Target, the ferredoxin subunit of naphthalene 1,2-dioxygenase/anthranilate 1,2-dioxygenase from Alcaligenaceae: MTPPDDWREACLSNDLPEAGTLAVTLDEQVFCLYRVEGATYATADRCSHGRGSLSEGILEAHTIECPFHQGCFDIRTGAPTALPCNRPVKTYATREADGVVWLNTSPRDVAGQP

Starting design, a 71-residue minibinder: SNLSPKERREMARRLKRAALDAARLFFDDGDKGAVERALKKMNPEEREIFRPFWERQKRLFEKEYADLANQ

Predicted complex (target, then binder):
Amino acid sequence: MTPPDDWREACLSNDLPEAGTLAVTLDEQVFCLYRVEGATYATADRCSHGRGSLSEGILEAHTIECPFHQGCFDIRTGAPTALPCNRPVKTYATREADGVVWLNTSPRDVAGQP
Amino acid sequence: SNLSPKERREMARRLKRAALDAARLFFDDGDKGAVERALKKMNPEEREIFRPFWERQKRLFEKEYADLANQ
């Protein structure tokens, strides 16, 4: 069985615990993975405001806070939720099956499509 | 000592937030006492969890400020 186009194995399910974050590199691009209430999510790892890595920040519910400045994003949509961040981060579809978390490397648009 | 896995995750998150808050006070606000005040509120086990988070945040802030100086 081959994965669909753009779908890549991102991590093992056990590497992404509840309320956890994980940076993964695929094709020289860095993504941040999240688990909230059993569901998986993905964004670009780089904060849109600056050079921060979102995987180094704090995840509370569906909000990821940048480690340097108190800017926040909704991980479901990529929308900024707290200043100074005022530009969204890209989000990516995820799928979890058979102990593996998969990520679609084609970013979702504003409407949440891959 | 008898914390569930969920309670341990919540404690670690709280201590990571304390480290982030202390780093912002220390580096952005010039509050040089922020880390010591945070440590004084913690028992020894909490301090051992906090210190790696603080050291990580310190390195991240030092790199960020060094990168800005080299623009």

The site comprised the target's Glu56 to Glu60 and Glu65 to Gln70 segments, together with Glu18 and Arg51. The binder's first helix lay against target Ile58, Pro67 and nearby glutamates, and its third against target Arg51, Glu56 and Phe68. All structures and changes in binding were computed, not measured. Every change was made in the binder, starting from the best design so far.

## Design 1

Mutant: glutamate 64 to arginine and aspartate 67 to glutamate; predicted classification: affinity-enhancing. Arg64 kept its predecessor's contact with target Phe68 but lost the salt bridge to target Arg51. Position 67 had no stable contact either way, and binder Arg24 left target Gln70. The contacts did not explain the gain. Both changes were carried forward.

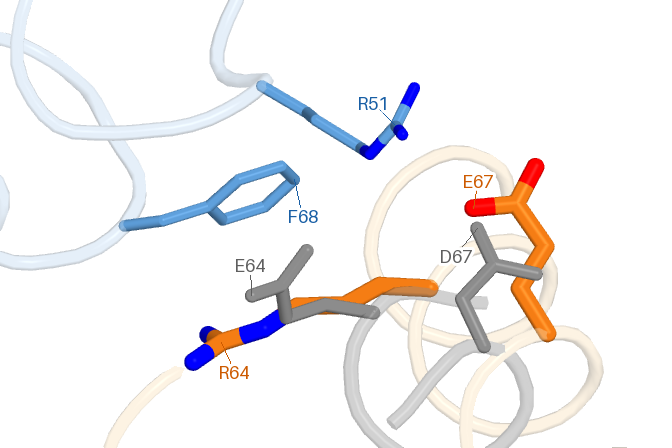
Glutamate 64 to arginine and aspartate 67 to glutamate, with old side chains gray, new ones orange and target Arg51 and Phe68 blue. Dashes in these pictures mark polar contacts in a single prediction; the description keeps to bonds found in a majority of the models.

## Design 2

The predicted effect of arginine 13 to lysine, leucine 20 to tyrosine and leucine 60 to phenylalanine on binding was strongly negative. Arg13 had paired with target Glu60, Leu20 had rested on target Ile58 and Pro67, and Leu60 on target Glu56. The variant could not be placed reliably, perhaps because the larger rings crowded the interface.

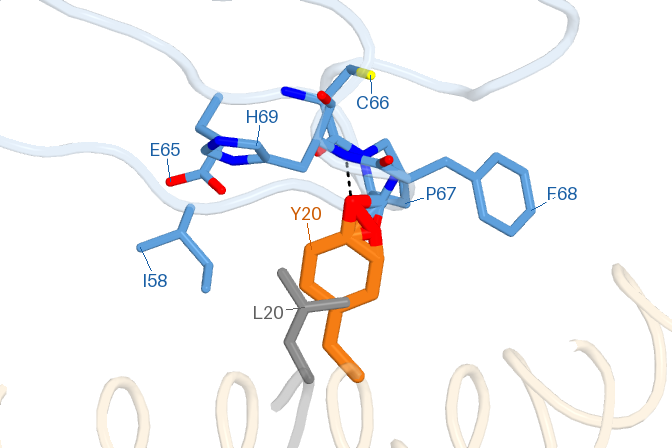
Leucine 20 to tyrosine, near target Ile58 and Pro67.

## Design 3

Given arginine 9 to histidine, arginine 17 to serine and aspartate 28 to glycine, much diminished binding was expected. Arg9 had touched target Glu18, Arg17 had covered target Ile58 while pairing with Glu65, and Asp28 had only grazed target His69. No dependable complex emerged. Removing positive charge opposite an acidic surface was a plausible cause.

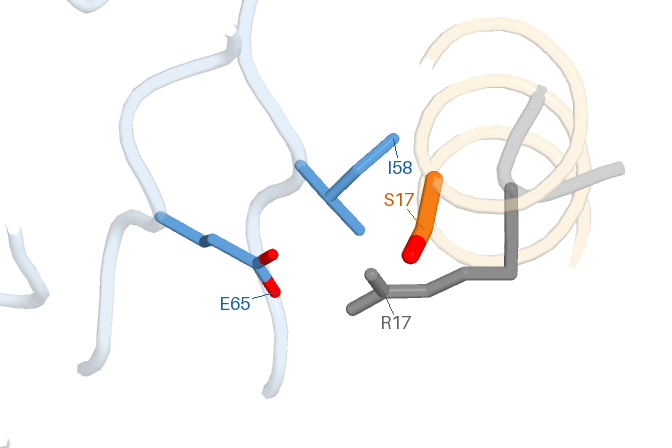
Arginine 17 to serine, laid onto the earlier design's pose, with target Ile58 and Glu65.

## Design 4

The variant with methionine 42 to alanine, glutamine 57 to tyrosine and arginine 64 to glutamate was set against the best design so far, and its predicted binding was far superior. Tyr57 kept glutamine's hydrogen bond to the backbone of target Glu56 and also packed against that residue. Glu64 restored the salt bridge to target Arg51, binder Leu60 reached target Pro67, and loop position 42 remained without a stable contact. Added packing and charge pairing may both have helped. All three changes were kept.

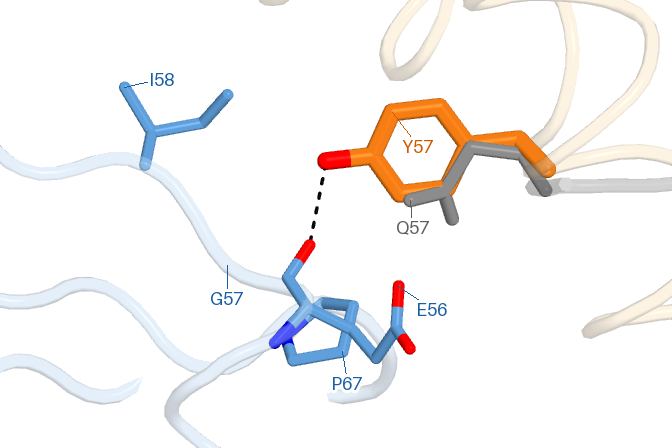
Glutamine 57 to tyrosine, near target Glu56, Gly57, Ile58 and Pro67.

## Design 5

With arginine 24 to glutamate, arginine 56 to lysine and phenylalanine 61 to tyrosine, affinity was estimated to be far lower than that of the best design so far. Arg24 had paired with target Glu65 and hydrogen-bonded to the backbone of Cys66 and Pro67; Glu24 bonded only to target His69. Binder Leu60 also left target Pro67. Lys56 and Tyr61 retained target Glu56 and Phe68, respectively, making the charge reversal the likeliest cause.

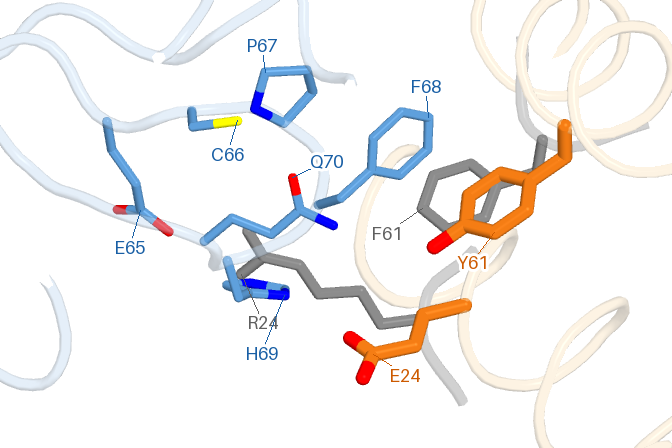
Arginine 24 to glutamate and phenylalanine 61 to tyrosine, with target Glu65 to Gln70.

## Design 6

Following leucine 20 to isoleucine, phenylalanine 61 to tyrosine and leucine 68 to phenylalanine, the binder was predicted to bind much more weakly. Positions 20 and 61 kept their partners, while position 68 lost a marginal contact with target Arg51. Binder Arg13 gained target Ile58, but Arg9 left target Glu18 and Arg24 lost its bonds to target Glu65 and Cys66. Isoleucine's different branching may have shifted the first helix.

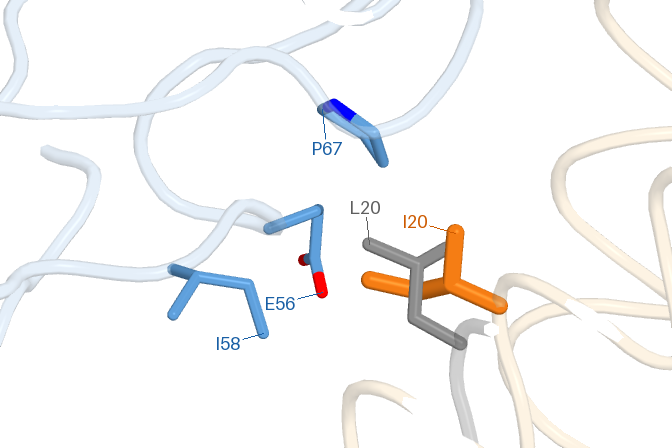
Leucine 20 to isoleucine, near target Glu56, Ile58 and Pro67.

## Design 7

Mutant: arginine 24 to valine and glutamate 64 to methionine; predicted classification: strongly affinity-reducing. Short, nonpolar Val24 made none of arginine's contacts. Met64 stayed on target Phe68 but lost Arg51, and binder Leu60 left target Pro67. New packing between binder Arg13 and target Ile58 apparently could not offset the missing polar bonds.

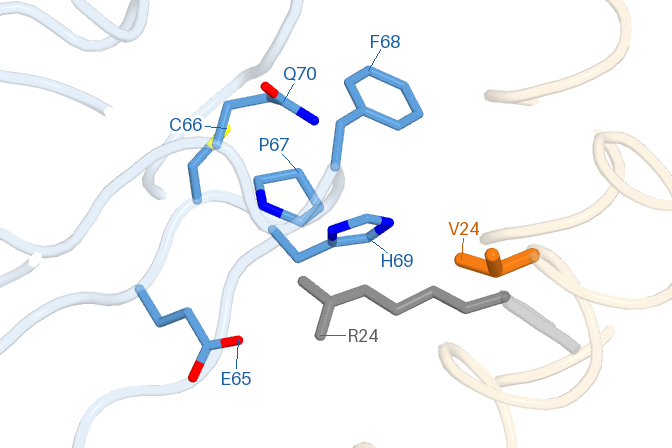
Arginine 24 to valine, with target Glu65 to Gln70.

## Design 8

The predicted effect of valine 35 to glycine, glutamate 48 to lysine and phenylalanine 50 to leucine on binding was positive. Position 35 lay in the second helix and the others in the third. None contacted the target consistently before or after, so the contacts offered no explanation, although helix packing or overall charge could have mattered. All three changes were carried forward.

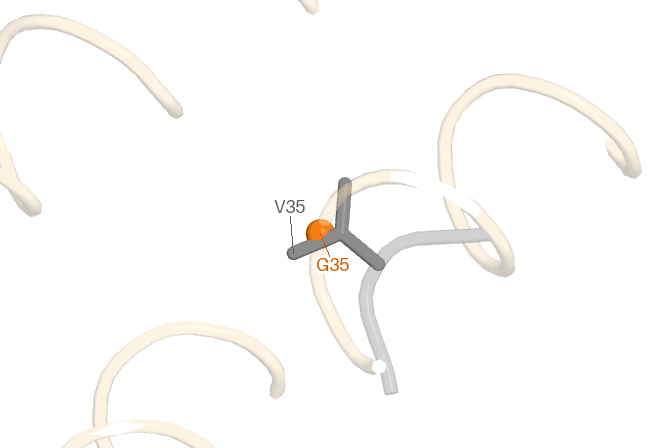
Valine 35 to glycine, with no target residue close enough to be drawn.

## Design 9

Given arginine 56 to asparagine and tyrosine 57 to arginine, greatly diminished binding was expected. Asn56 replaced the salt bridge to target Glu56 with a hydrogen bond. Arg57 kept the bond to that glutamate's backbone but lost the ring's packing. Although binder Arg24 gained contact with target Gln70, the hold on target Glu56 had probably loosened.

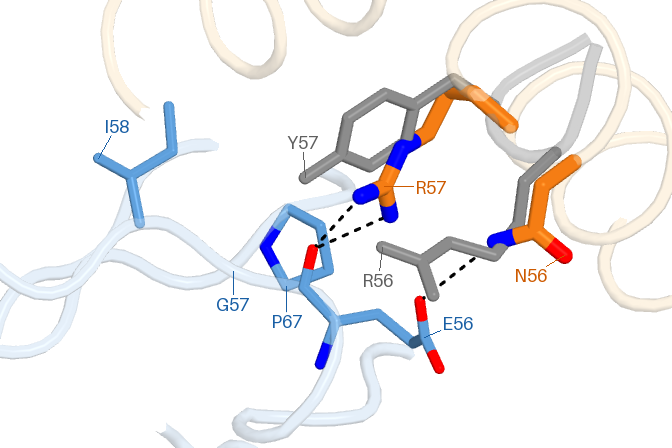
Tyrosine 57 to arginine and arginine 56 to asparagine, near target Glu56 and Gly57.

## Design 10

Against the best design so far, the variant with arginine 13 to valine, phenylalanine 61 to methionine and glutamate 64 to tyrosine showed far inferior modelled binding. Val13 still touched target Glu60, and Met61 and Tyr64 still touched target Phe68. The salt bridges to target Glu60 and Arg51 were gone, however, suggesting that packing alone was a poor substitute.

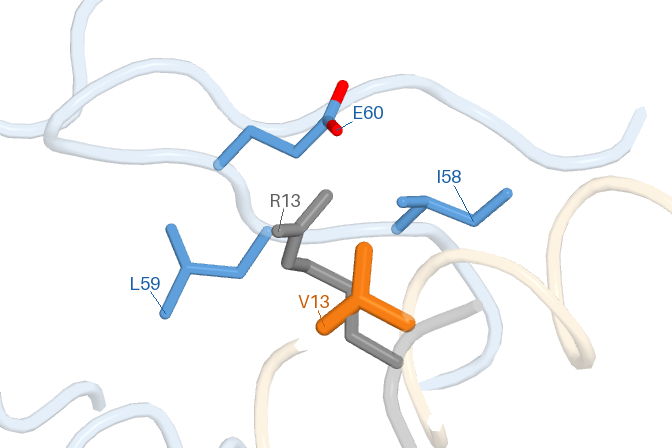
Arginine 13 to valine, near target Ile58, Leu59 and Glu60.

## Design 11

With arginine 17 to tyrosine, leucine 20 to methionine and arginine 24 to valine, estimated affinity fell far below that of the best design so far. Both arginines had paired with target Glu65, Arg24 had also bonded to target Cys66, Pro67 and His69, and Leu20 had covered target Ile58 and Pro67. The variant's position was uncertain, plausibly because target Glu65 had lost its positive partners.

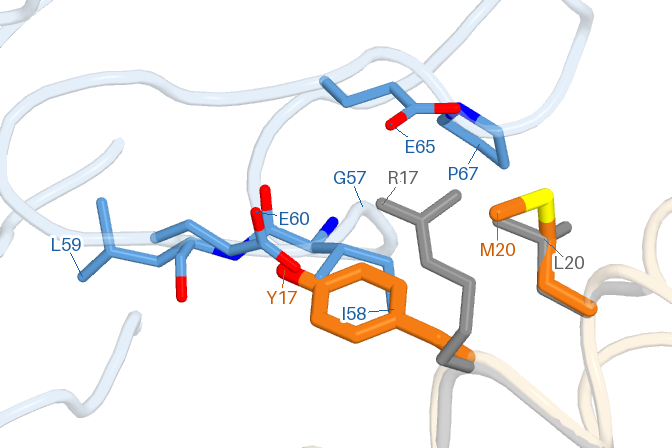
Arginine 17 to tyrosine and leucine 20 to methionine, laid onto the earlier design's pose, with target Ile58, Glu65 and Pro67.

## Design 12

Following lysine 16 to alanine and arginine 24 to lysine, the binder was predicted to bind far more weakly. Lys16 had lain along target Ile58 and hydrogen-bonded to the Gly57 backbone, a bond alanine's side chain cannot form. Lys24 preserved the charge but lacked arginine's branched hydrogen-bonding group. Either could have contributed, but no reliable complex was available to inspect.

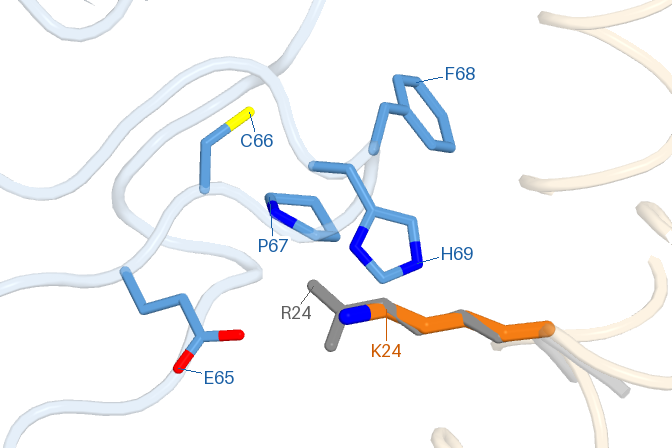
Arginine 24 to lysine, laid onto the earlier design's pose, with target Glu65 to His69.

## Design 13

Mutant: arginine 9 to asparagine and tyrosine 57 to tryptophan; predicted classification: strongly affinity-reducing. Asn9 lost contact with target Glu18. Trp57 spread across target Glu56, Gly57, Ile58 and Pro67 but lost the bond to the Glu56 backbone. Broader packing seemingly did not compensate for these losses.

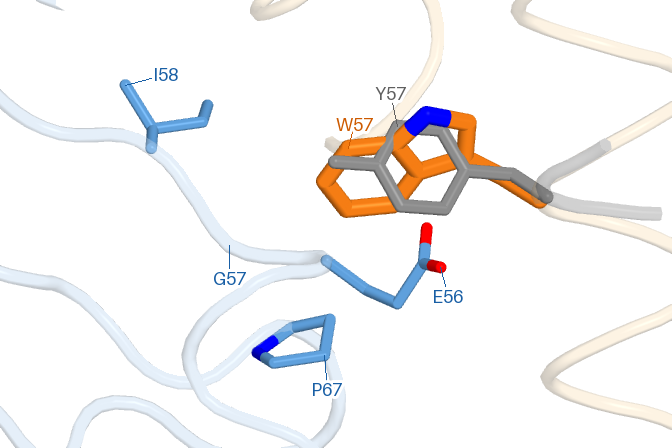
Tyrosine 57 to tryptophan, near target Glu56, Gly57, Ile58 and Pro67.

## Design 14

The computed effect of arginine 13 to valine and arginine 17 to tryptophan on binding was strongly negative. Their salt bridges to target Glu60 and Glu65 disappeared, and both new residues touched target Ala19, with Trp17 also retaining Ile58. Binder Arg9 left target Glu18, consistent with a first helix that had slipped without its charge pairs.

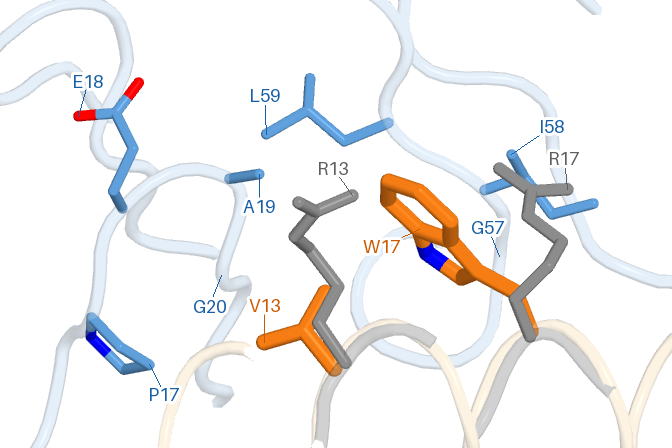
Arginine 17 to tryptophan and arginine 13 to valine, with the old binder laid onto the new pose, near target Ala19 and Ile58.

## Design 15

Given arginine 13 to lysine, phenylalanine 61 to tryptophan and glutamate 64 to leucine, diminished binding was expected. Lys13 kept the salt bridge to target Glu60, Trp61 touched target Pro67 as well as Phe68, and binder Arg56 added packing on target Glu56. Leu64 touched target Arg51 and Phe68 but could form no salt bridge, a possible reason for the decline.

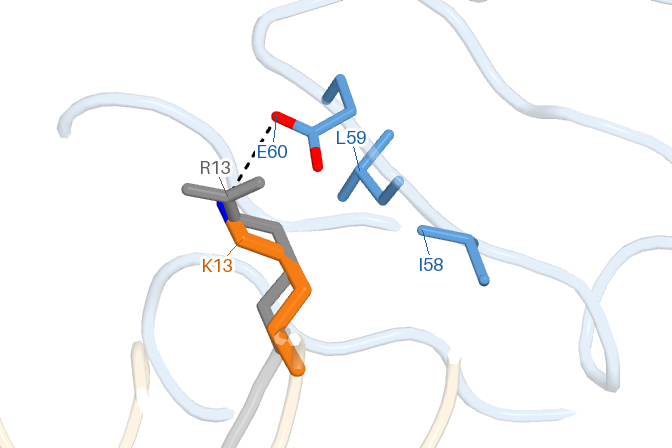
Arginine 13 to lysine, near target Ile58, Leu59 and Glu60.

## Design 16

The variant with arginine 17 to alanine, arginine 24 to lysine and glutamate 67 to aspartate was far inferior in predicted binding to the best design so far. Ala17 kept target Ile58 but lost Glu65. Lys24 paired with target Glu65 but lost Cys66, Pro67 and His69. These losses apparently outweighed a new salt bridge from Asp67 to target Arg51.

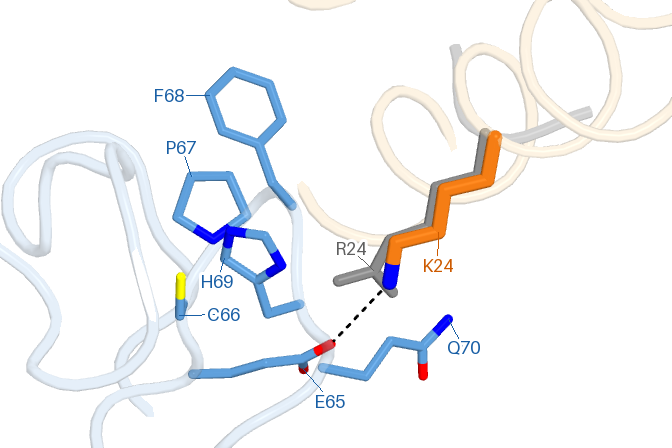
Arginine 24 to lysine, with target Glu65 to Gln70.

## Design 17

With lysine 16 to glycine, leucine 20 to glutamine and glutamate 67 to glutamine, affinity was estimated to be much lower than that of the best design so far. Lys16 and Leu20 had both covered target Ile58, whereas Glu67 had only brushed target Arg51. No trustworthy placement resulted. Glycine may have destabilized the helix, and polar Gln20 probably suited the hydrophobic patch poorly.

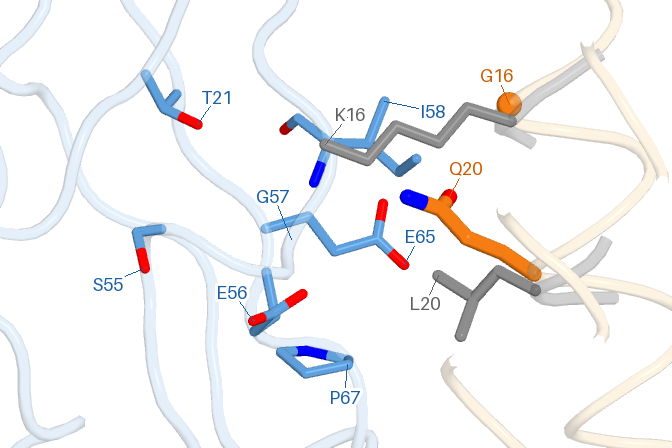
Lysine 16 to glycine and leucine 20 to glutamine, laid onto the earlier design's pose, with target Gly57, Ile58 and Pro67.

## Final design

Design 8 was the best overall: SNLSPKERREMARRLKRAALDAARLFFDDGDKGAGERALKKANPEERKILRPFWERYKRLFEKEYAELANQ

It differed from the start at Gly35, Ala42, Lys48, Leu50, Tyr57 and Glu67. Its interface was modelled confidently, and its predicted binding was far better than the starting design's.

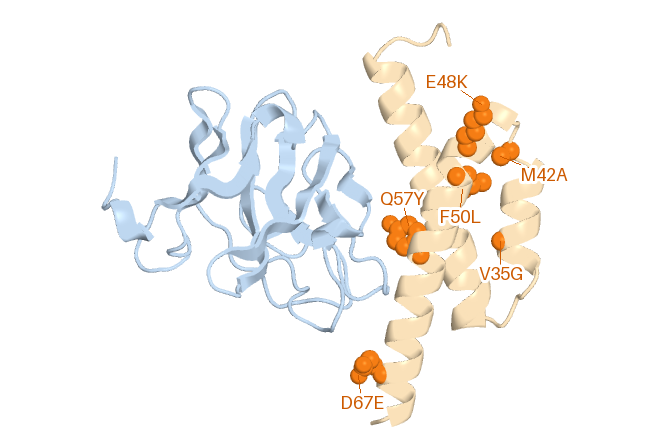
The final complex, with the target pale blue, the binder pale orange and side chains differing from the start as orange spheres.

Because changes always came in groups, individual preferences remained inferences. On the binder's first helix, the predictions favored long, positive side chains: Arg9 against target Glu18, Arg13 against Glu60, Lys16 at the Gly57 backbone, and Arg17 and Arg24 against Glu65. Arginine at 24 also bonded to the target's Cys66 to His69 loop, which lysine did not reproduce. Among these charges, leucine was favored at 20, over target Ile58 and Pro67.

On the third helix, the predictions favored Arg56 and Tyr57 around target Glu56, with Leu60 and Phe61 against target Phe68. Glu64 paired with target Arg51, although arginine there had also appeared in an improved design. The predictions argued against neutralizing or reversing the first helix's interface charges, replacing Leu20, and trading salt bridges or backbone hydrogen bonds for hydrophobic bulk.